The starting design was a 72-residue minibinder that lay with its third helix along a helical face of a histidine kinase, or possibly one domain of it.

Target sequence: MSTPLKTISKDATLEAAATAMRDSEIKALVVTTDPPSIVTSTDLVAAAAEGRDPTELQVTAVMTESVETVPPDLYLEEVAAMMTGLGINHLPVVDDDDYVGMVSSTDITAELS

Starting binder sequence: NSFSELLRRGKRRSRRRIREYPELSELLREKIDILDRLEEADNSDDDEAFRSLLVELVQVVVEIREEQARQQ

This is the structural model for those sequences.
Amino acid sequence: MSTPLKTISKDATLEAAATAMRDSEIKALVVTTDPPSIVTSTDLVAAAAEGRDPTELQVTAVMTESVETVPPDLYLEEVAAMMTGLGINHLPVVDDDDYVGMVSSTDITAELS
Amino acid sequence: NSFSELLRRGKRRSRRRIREYPELSELLREKIDILDRLEEADNSDDDEAFRSLLVELVQVVVEIREEQARQQ
């Protein structure tokens, strides 16, 4: 399954991020920092469950900073090894300075089967 | 796992706050229900329900904070 790439500003609130995830039917957003960051629906649930204000907190408060990226031409086995070694399930795909997609562990499993 | 633990901590906190702030009890019980349903959606990989429940969770947290501010 291919997940559409969606980005969000580092200034966006958690409320805006939750709405964006629902409207785009996705569970992770790339935050446009340099290097890029990822915020997930789980990050938002954790903050809200603790009672933090989702209209004031920005995605920078909960995101995973400085995520690794992969070029579009990397072998799937190499991407899988990175995911396992880093303990992550999502890797943004970057061609030069362009975000061109995202690879999930589900995508890798589907392609290697 | 750690997500289930996060949800359980959030529910425990809300139950404690019902005892401290009875005037918030309806909203806090709603939050607990949403956290239960998030756990169910996560366990069944129901992504659509999860995303909708996340927005509901955000809304109820805002309502709790607004109601608590009104009482100060």

All structures and binding effects described here were computed, and none was measured. On binder helix 3, F50, L54, V55, L57, V58, V61 and V62 covered a largely nonpolar strip that included target A18, V45, A48 and P54. Salt bridges flanked the strip, joining binder D47 to target K27 and binder R65 to target D53. Helices 1 and 2 added contacts around target V45 and A49. Each mutant was built from, and compared with, the best design so far, termed the template. All swaps refer to binder residues.

The first mutant, L38Y/F50L, altered a helix 2 leucine and a helix 3 phenylalanine that both rested on target V45, the latter also meeting S41. Its predicted hold on the target was looser. Y38 still met V45, but L50 left both partners and only grazed target K27. Losing the ring may have uncovered this patch, although the swaps were not separated.

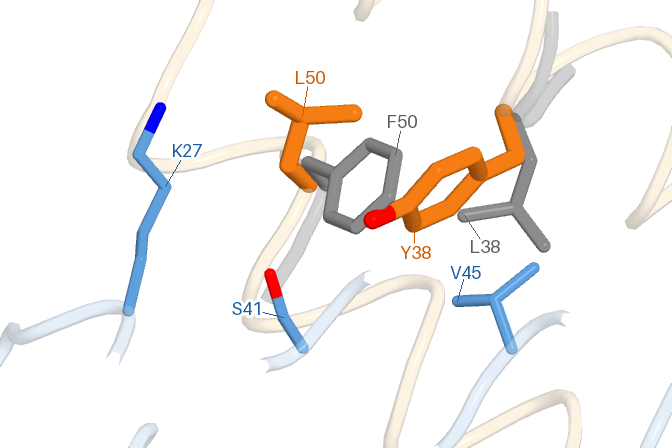
L38Y/F50L beside target K27, S41 and V45, with old side chains in gray, new ones in orange and target residues in blue. Here and below, any dashes link polar atoms that lie close in one sampled model; only those that persist from model to model count as bonds in the text.

L35E/V55A modified a helix 2 leucine that brushed target A49 and a helix 3 valine seated on target A18 and R22. Predicted affinity fell sharply. E35 settled against A49, whereas A55 lost A18 and scarcely reached R22. Alanine was probably too short, though a charge beside nonpolar A49 could also have been costly.

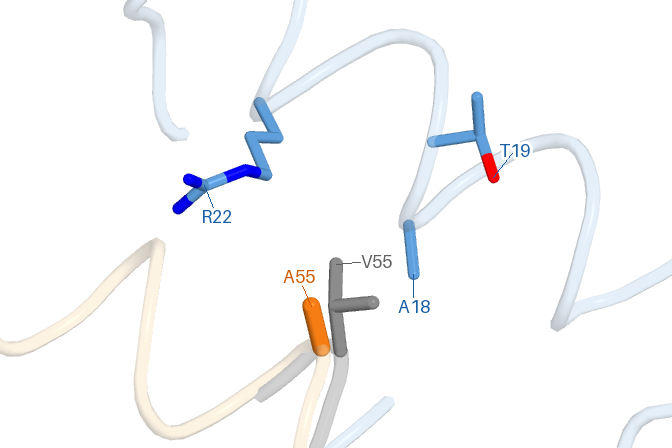
V55A beside target A18, T19 and R22.

R51K replaced a helix 3 arginine lying against target R22, E25 and I26. With it applied, modelled binding was greatly reduced, and no reliable pose emerged. Since lysine retains the charge, a positive charge alone was evidently insufficient here.

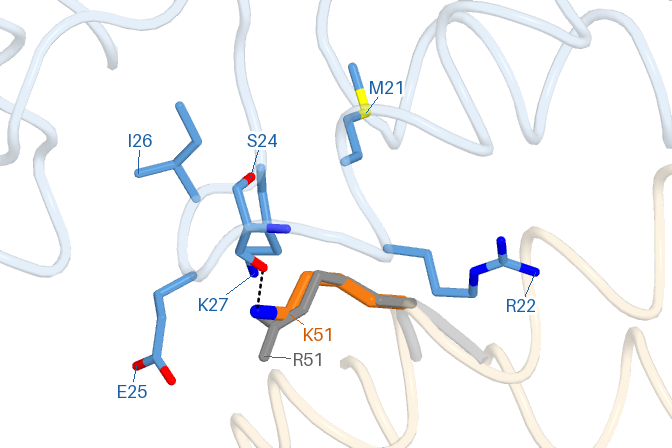
R51K beside target M21, R22, S24, E25, I26 and K27.

V62I lengthened a side chain late in helix 3 that touched target P54. The predicted hold tightened, and this mutant became the template. I62 kept P54 and also reached target T55, suggesting that the extra methylene filled space beside this loop while preserving the branched shape.

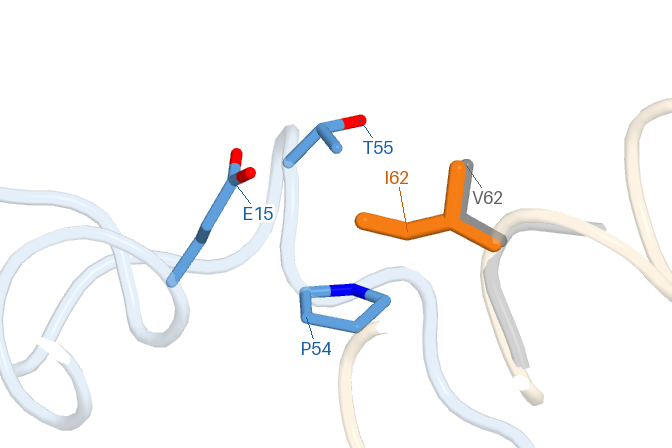
V62I beside target E15, P54 and T55.

R13Y modified a helix 1 arginine that leaned on target E50 in the template. Computed affinity held about steady, and the swap was not kept. Tyrosine leaned on the same glutamate, and binder L6 gained target V45. This contact apparently did not require a positive charge.

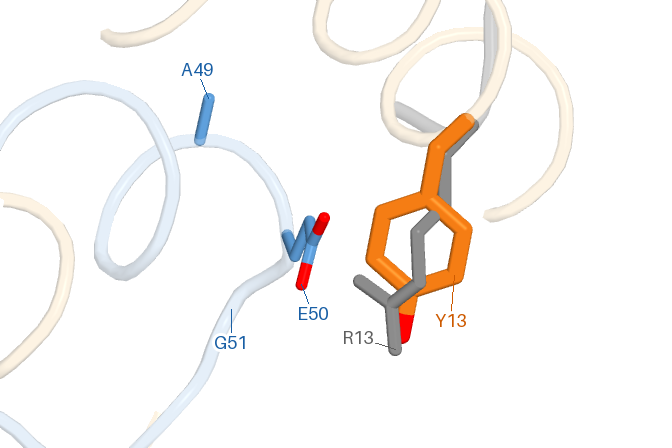
R13Y beside target A49, E50 and G51.

F50Y/S52N added a hydroxyl to the ring on target S41 and V45 and replaced a helix 3 serine that had no stable partner. Binding was predicted to be enhanced, and both swaps entered the template. Y50 gave up V45, lay against target K27 and hydrogen-bonded to S41, while binder L6 picked up V45. N52 only skimmed target R22, so the new hydrogen bond was the likelier, though unproven, cause.

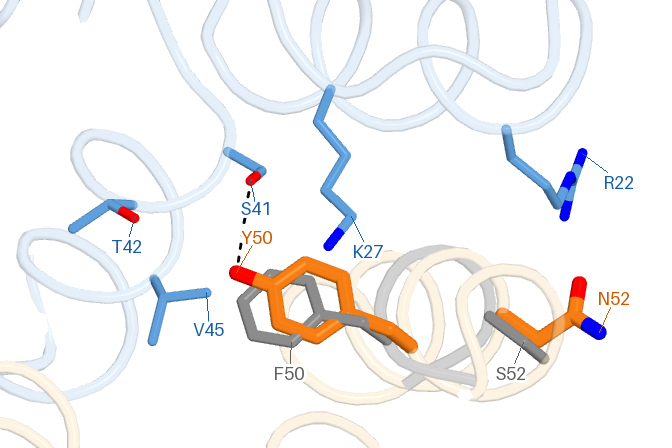
F50Y/S52N beside target R22, K27, S41, T42 and V45.

L7I/L57N/V58L changed a helix 1 leucine at the fringe of target V45 and neighbors on helix 3, L57 on target V45 and A48 and V58 on target E15 and P54. The modelled hold was far looser. I7 stayed marginal, N57 hardly reached its partners, and L58 traded E15 for A48. Binder K31 also lost target A49. A polar amide facing nonpolar side chains was a plausible culprit.

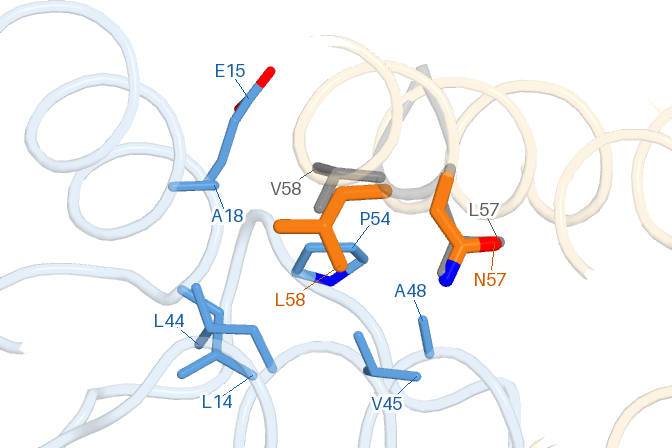
V58L and L57N beside target L14, E15, A18, L44, V45, A48 and P54.

L57F alone enlarged the leucine on target V45 and A48. Predicted affinity dropped steeply, and the binder could not be placed with confidence. A rigid ring presumably fitted poorly against the target helix, despite being nonpolar.

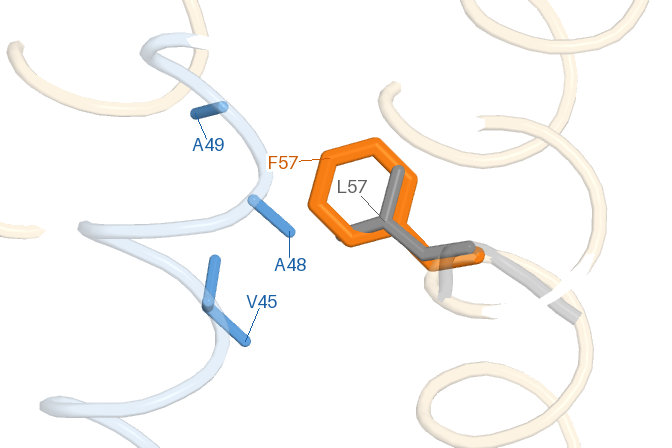
L57F beside target V45, A48 and A49.

K11I replaced a helix 1 lysine with no lasting target contact. Modelled binding was essentially maintained, and the template stood. Isoleucine likewise stayed clear of the target, which probably explained the indifference, although binder R51 lost target I26.

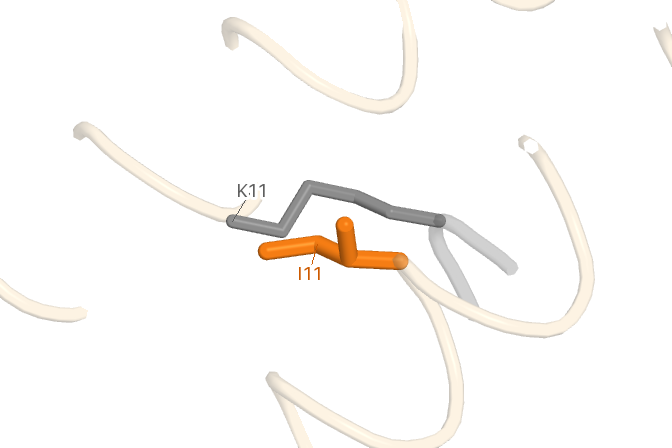
K11I, with no target residue near enough to be drawn.

G10A/V55R enlarged a helix 1 glycine that grazed target A49 and the valine on target A18 and R22. The predicted hold loosened greatly. A10 now pressed on A49, and binder R13 lost target E50. R55 added target T19 but brought its positive charge close to that of R22, so repulsion may have outweighed the wider contact.

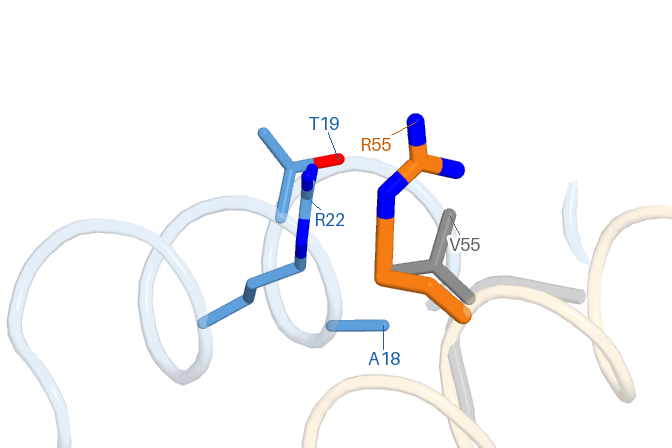
V55R beside target A18, T19 and R22.

K31H/V58K modified a helix 2 lysine that hydrogen-bonded to the backbone of target A48 and A49, along with the valine on target E15 and P54. Computed affinity fell heavily, and no dependable pose was found. Histidine may have been too short for those bonds, or lysine ill suited to packing against proline.

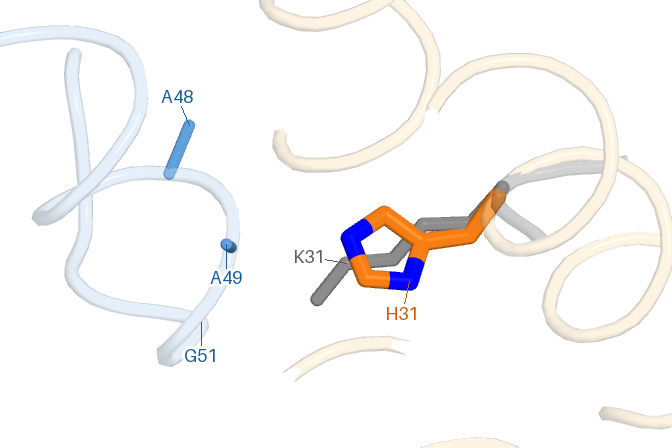
K31H beside target A48, A49 and G51, with the mutant overlaid on the earlier design's pose.

V55K/R65M replaced the valine on target A18 and R22 and the helix 3 arginine that bonded to target D53 and the G51 backbone. Binding was predicted to be much reduced. K55 spread onto target T19, M65 touched D53 without either polar bond, and binder V61 lost G51. The lost bonds, or another positive side chain near R22, could have been responsible.

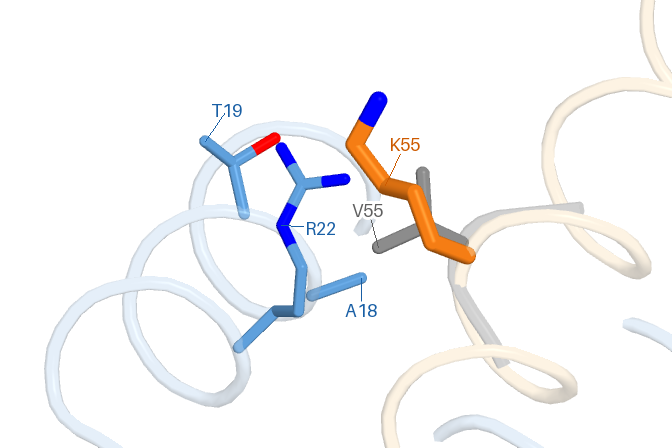
V55K beside target A18, T19 and R22.

L6M/R65H changed a helix 1 leucine on target V45 and A46 together with that same arginine. The predicted hold was neither appreciably tighter nor looser, and neither swap was kept. M6 retained its partners, while H65 preserved the hydrogen bond to target G51 and touched D53 without a salt bridge. That bridge therefore seemed dispensable, unless methionine compensated.

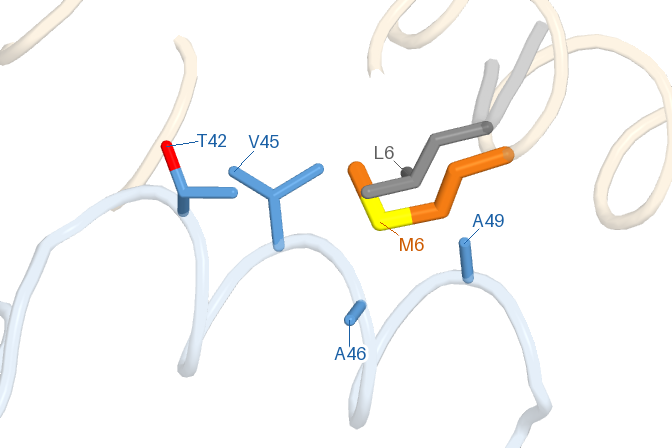
L6M beside target T42, V45, A46 and A49.

K31V/L57Y/I62M modified the lysine bonded to target A48 and A49, the leucine on target V45 and A48, and the isoleucine now touching target E15, P54 and T55. Modelled affinity fell sharply, leaving no trustworthy pose. Valine cannot make side-chain hydrogen bonds and tyrosine again put a ring at position 57, but blame could not be apportioned.

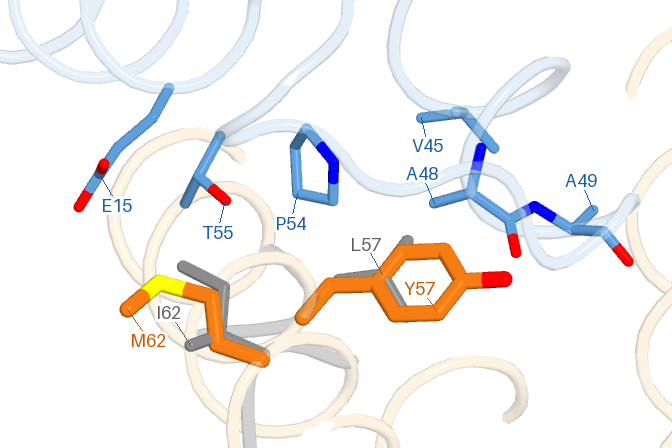
L57Y and I62M beside target E15, V45, A48, A49, P54 and T55.

Y50F/V55A/I62V reversed the swaps facing target S41 and P54 and shortened the valine on target A18 and R22. Predicted binding was greatly reduced. F50 returned to target V45 without the hydrogen bond, V62 retained only P54, and A55 again lost A18. Binder L35 gained target A49, but L6 lost its partners and R51 lost target I26. Trimming these side chains together probably left the interface underfilled.

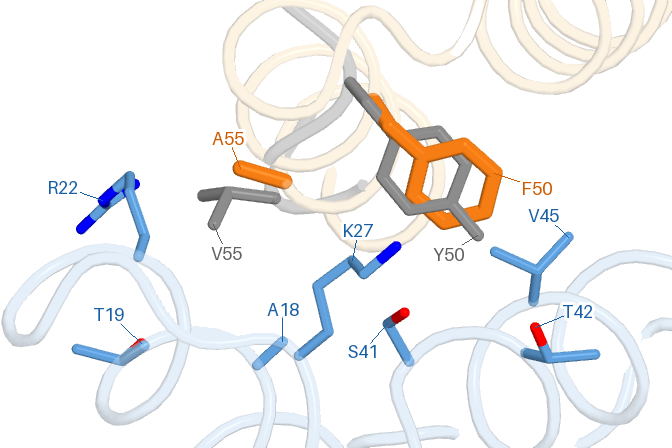
Y50F and V55A beside target A18, T19, R22, K27, S41, T42 and V45.

L7A/K31E/R51K changed the leucine skirting target V45, the lysine bonded to target A48 and A49, and the arginine on target R22, E25 and I26. The computed hold was looser. A7 lost contact, and E31, unable to donate hydrogen bonds, only brushed A48. K51 bonded to the E25 backbone but missed I26. Binder L54 gained target M21, while L38 and V61 lost target V45 and G51, respectively. The contacts did not explain why this mutant suffered less than R51K alone.

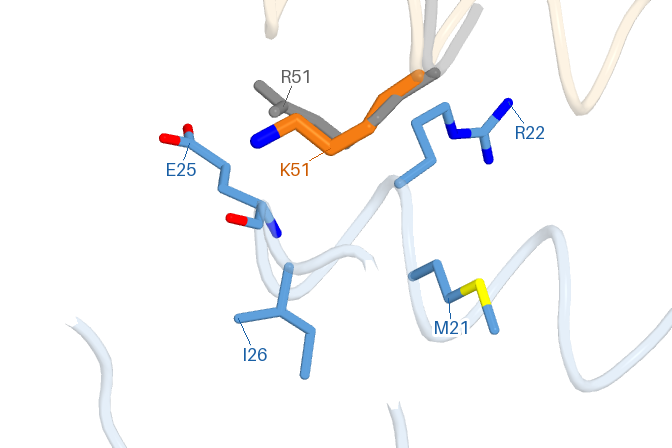
R51K beside target M21, R22, E25 and I26.

K11I/R51L/E56D modified the arginine on target R22, E25 and I26, plus residues in helices 1 and 3 without stable partners. Predicted affinity rose, and all three swaps joined the template. L51 kept the arginine's partners and added target M21, while I11 and D56 remained uninvolved. Leucine plausibly suited the nonpolar M21 and I26 and removed a positive charge near R22. K11I had been neutral alone, but a contribution from E56D could not be excluded.

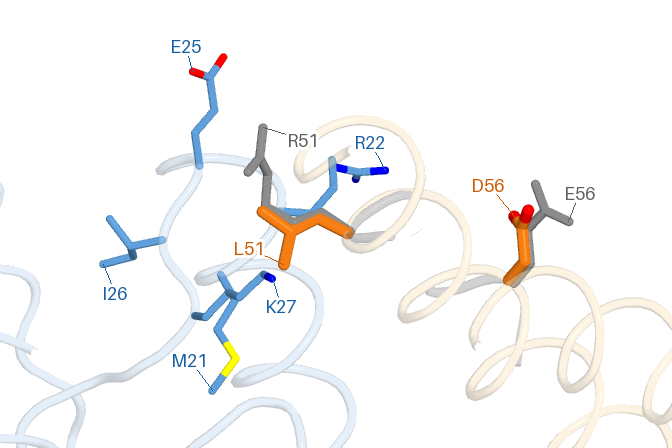
R51L/E56D beside target M21, R22, E25, I26 and K27.

Q59R replaced a helix 3 glutamine that just reached target E15. Modelled binding was roughly maintained, and the template was unchanged. Arginine formed no lasting contact, so the nearby opposite charge apparently went unused.

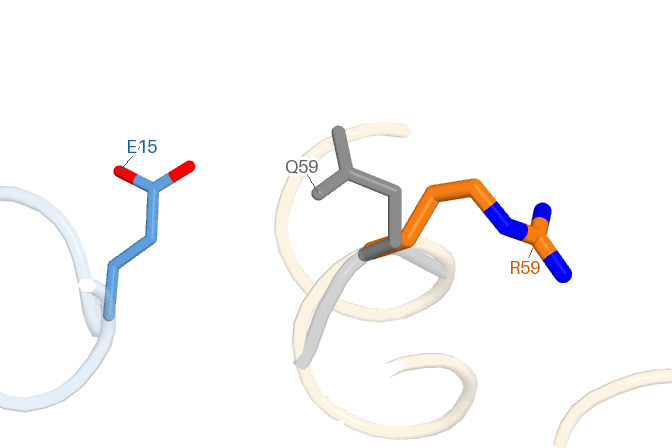
Q59R beside target E15.

D33R/E48R/L57F reversed charges in helices 2 and 3 that lacked stable partners and enlarged the leucine on target V45 and A48. The predicted hold loosened. R33 stayed uninvolved, R48 formed a salt bridge with target E25, and F57 extended to target A49. However, binder K31 lost its bond to A48 and its packing on A49, and binder L38 left V45. The ring seemed to crowd helix 2 away, a cost the new bridge may have partly offset.

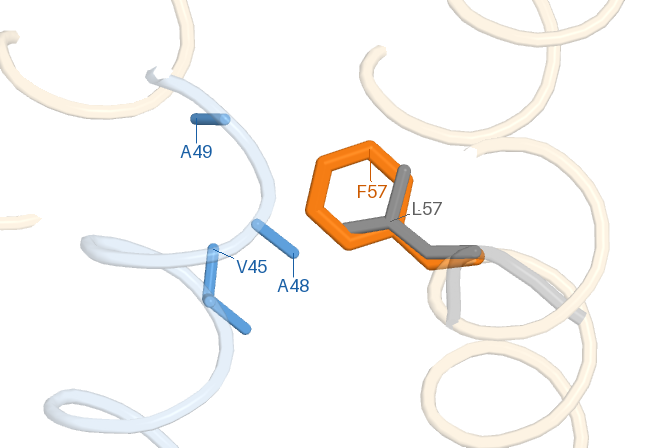
L57F beside target V45, A48 and A49.

The best design overall carried K11I/F50Y/R51L/S52N/E56D/V62I. It was predicted to bind far better than the starting design, and its interface was modelled with confidence.

Final binder sequence: NSFSELLRRGIRRSRRRIREYPELSELLREKIDILDRLEEADNSDDDEAYLNLLVDLVQVVIEIREEQARQQ

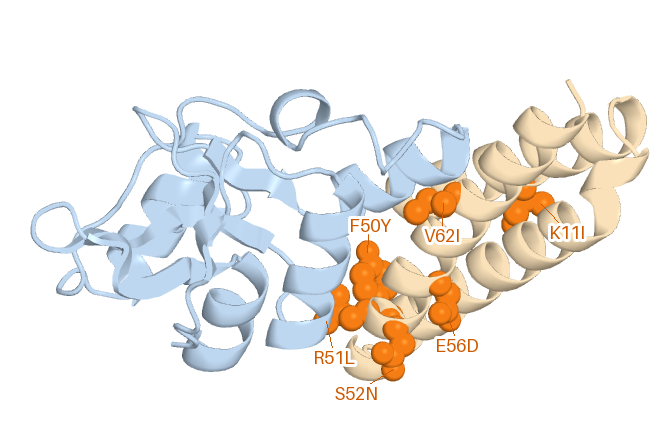
The final complex, with the target in pale blue, the binder in pale orange and side chains differing from the start as orange spheres.

For this target, the predictions favored a closely fitted, mostly aliphatic face on binder helix 3. They preferred leucine at binder position 51 against target M21 and I26, valine at 55 against target A18 and R22, leucine at 57 against target V45 and A48, and isoleucine at 62 against target P54 and T55. Binder L54, V58 and V61 completed this face, supported by F3, L6 and L38 around target V45, though none was varied alone. Polar groups appeared useful at the margins: binder Y50 bonding to target S41, and donors at binder 31 and 65 reaching the target backbone at A48, A49 and G51. The salt bridge from binder D47 to target K27 persisted but was never tested.

The predictions disfavored lysine at binder position 51 and rings or asparagine at 57. They also disfavored alanine or positive charge at 55 and replacement of K31, although that evidence came entirely from combined swaps. Added contacts did not guarantee better predicted binding, particularly when they brought like charges together or displaced neighboring residues.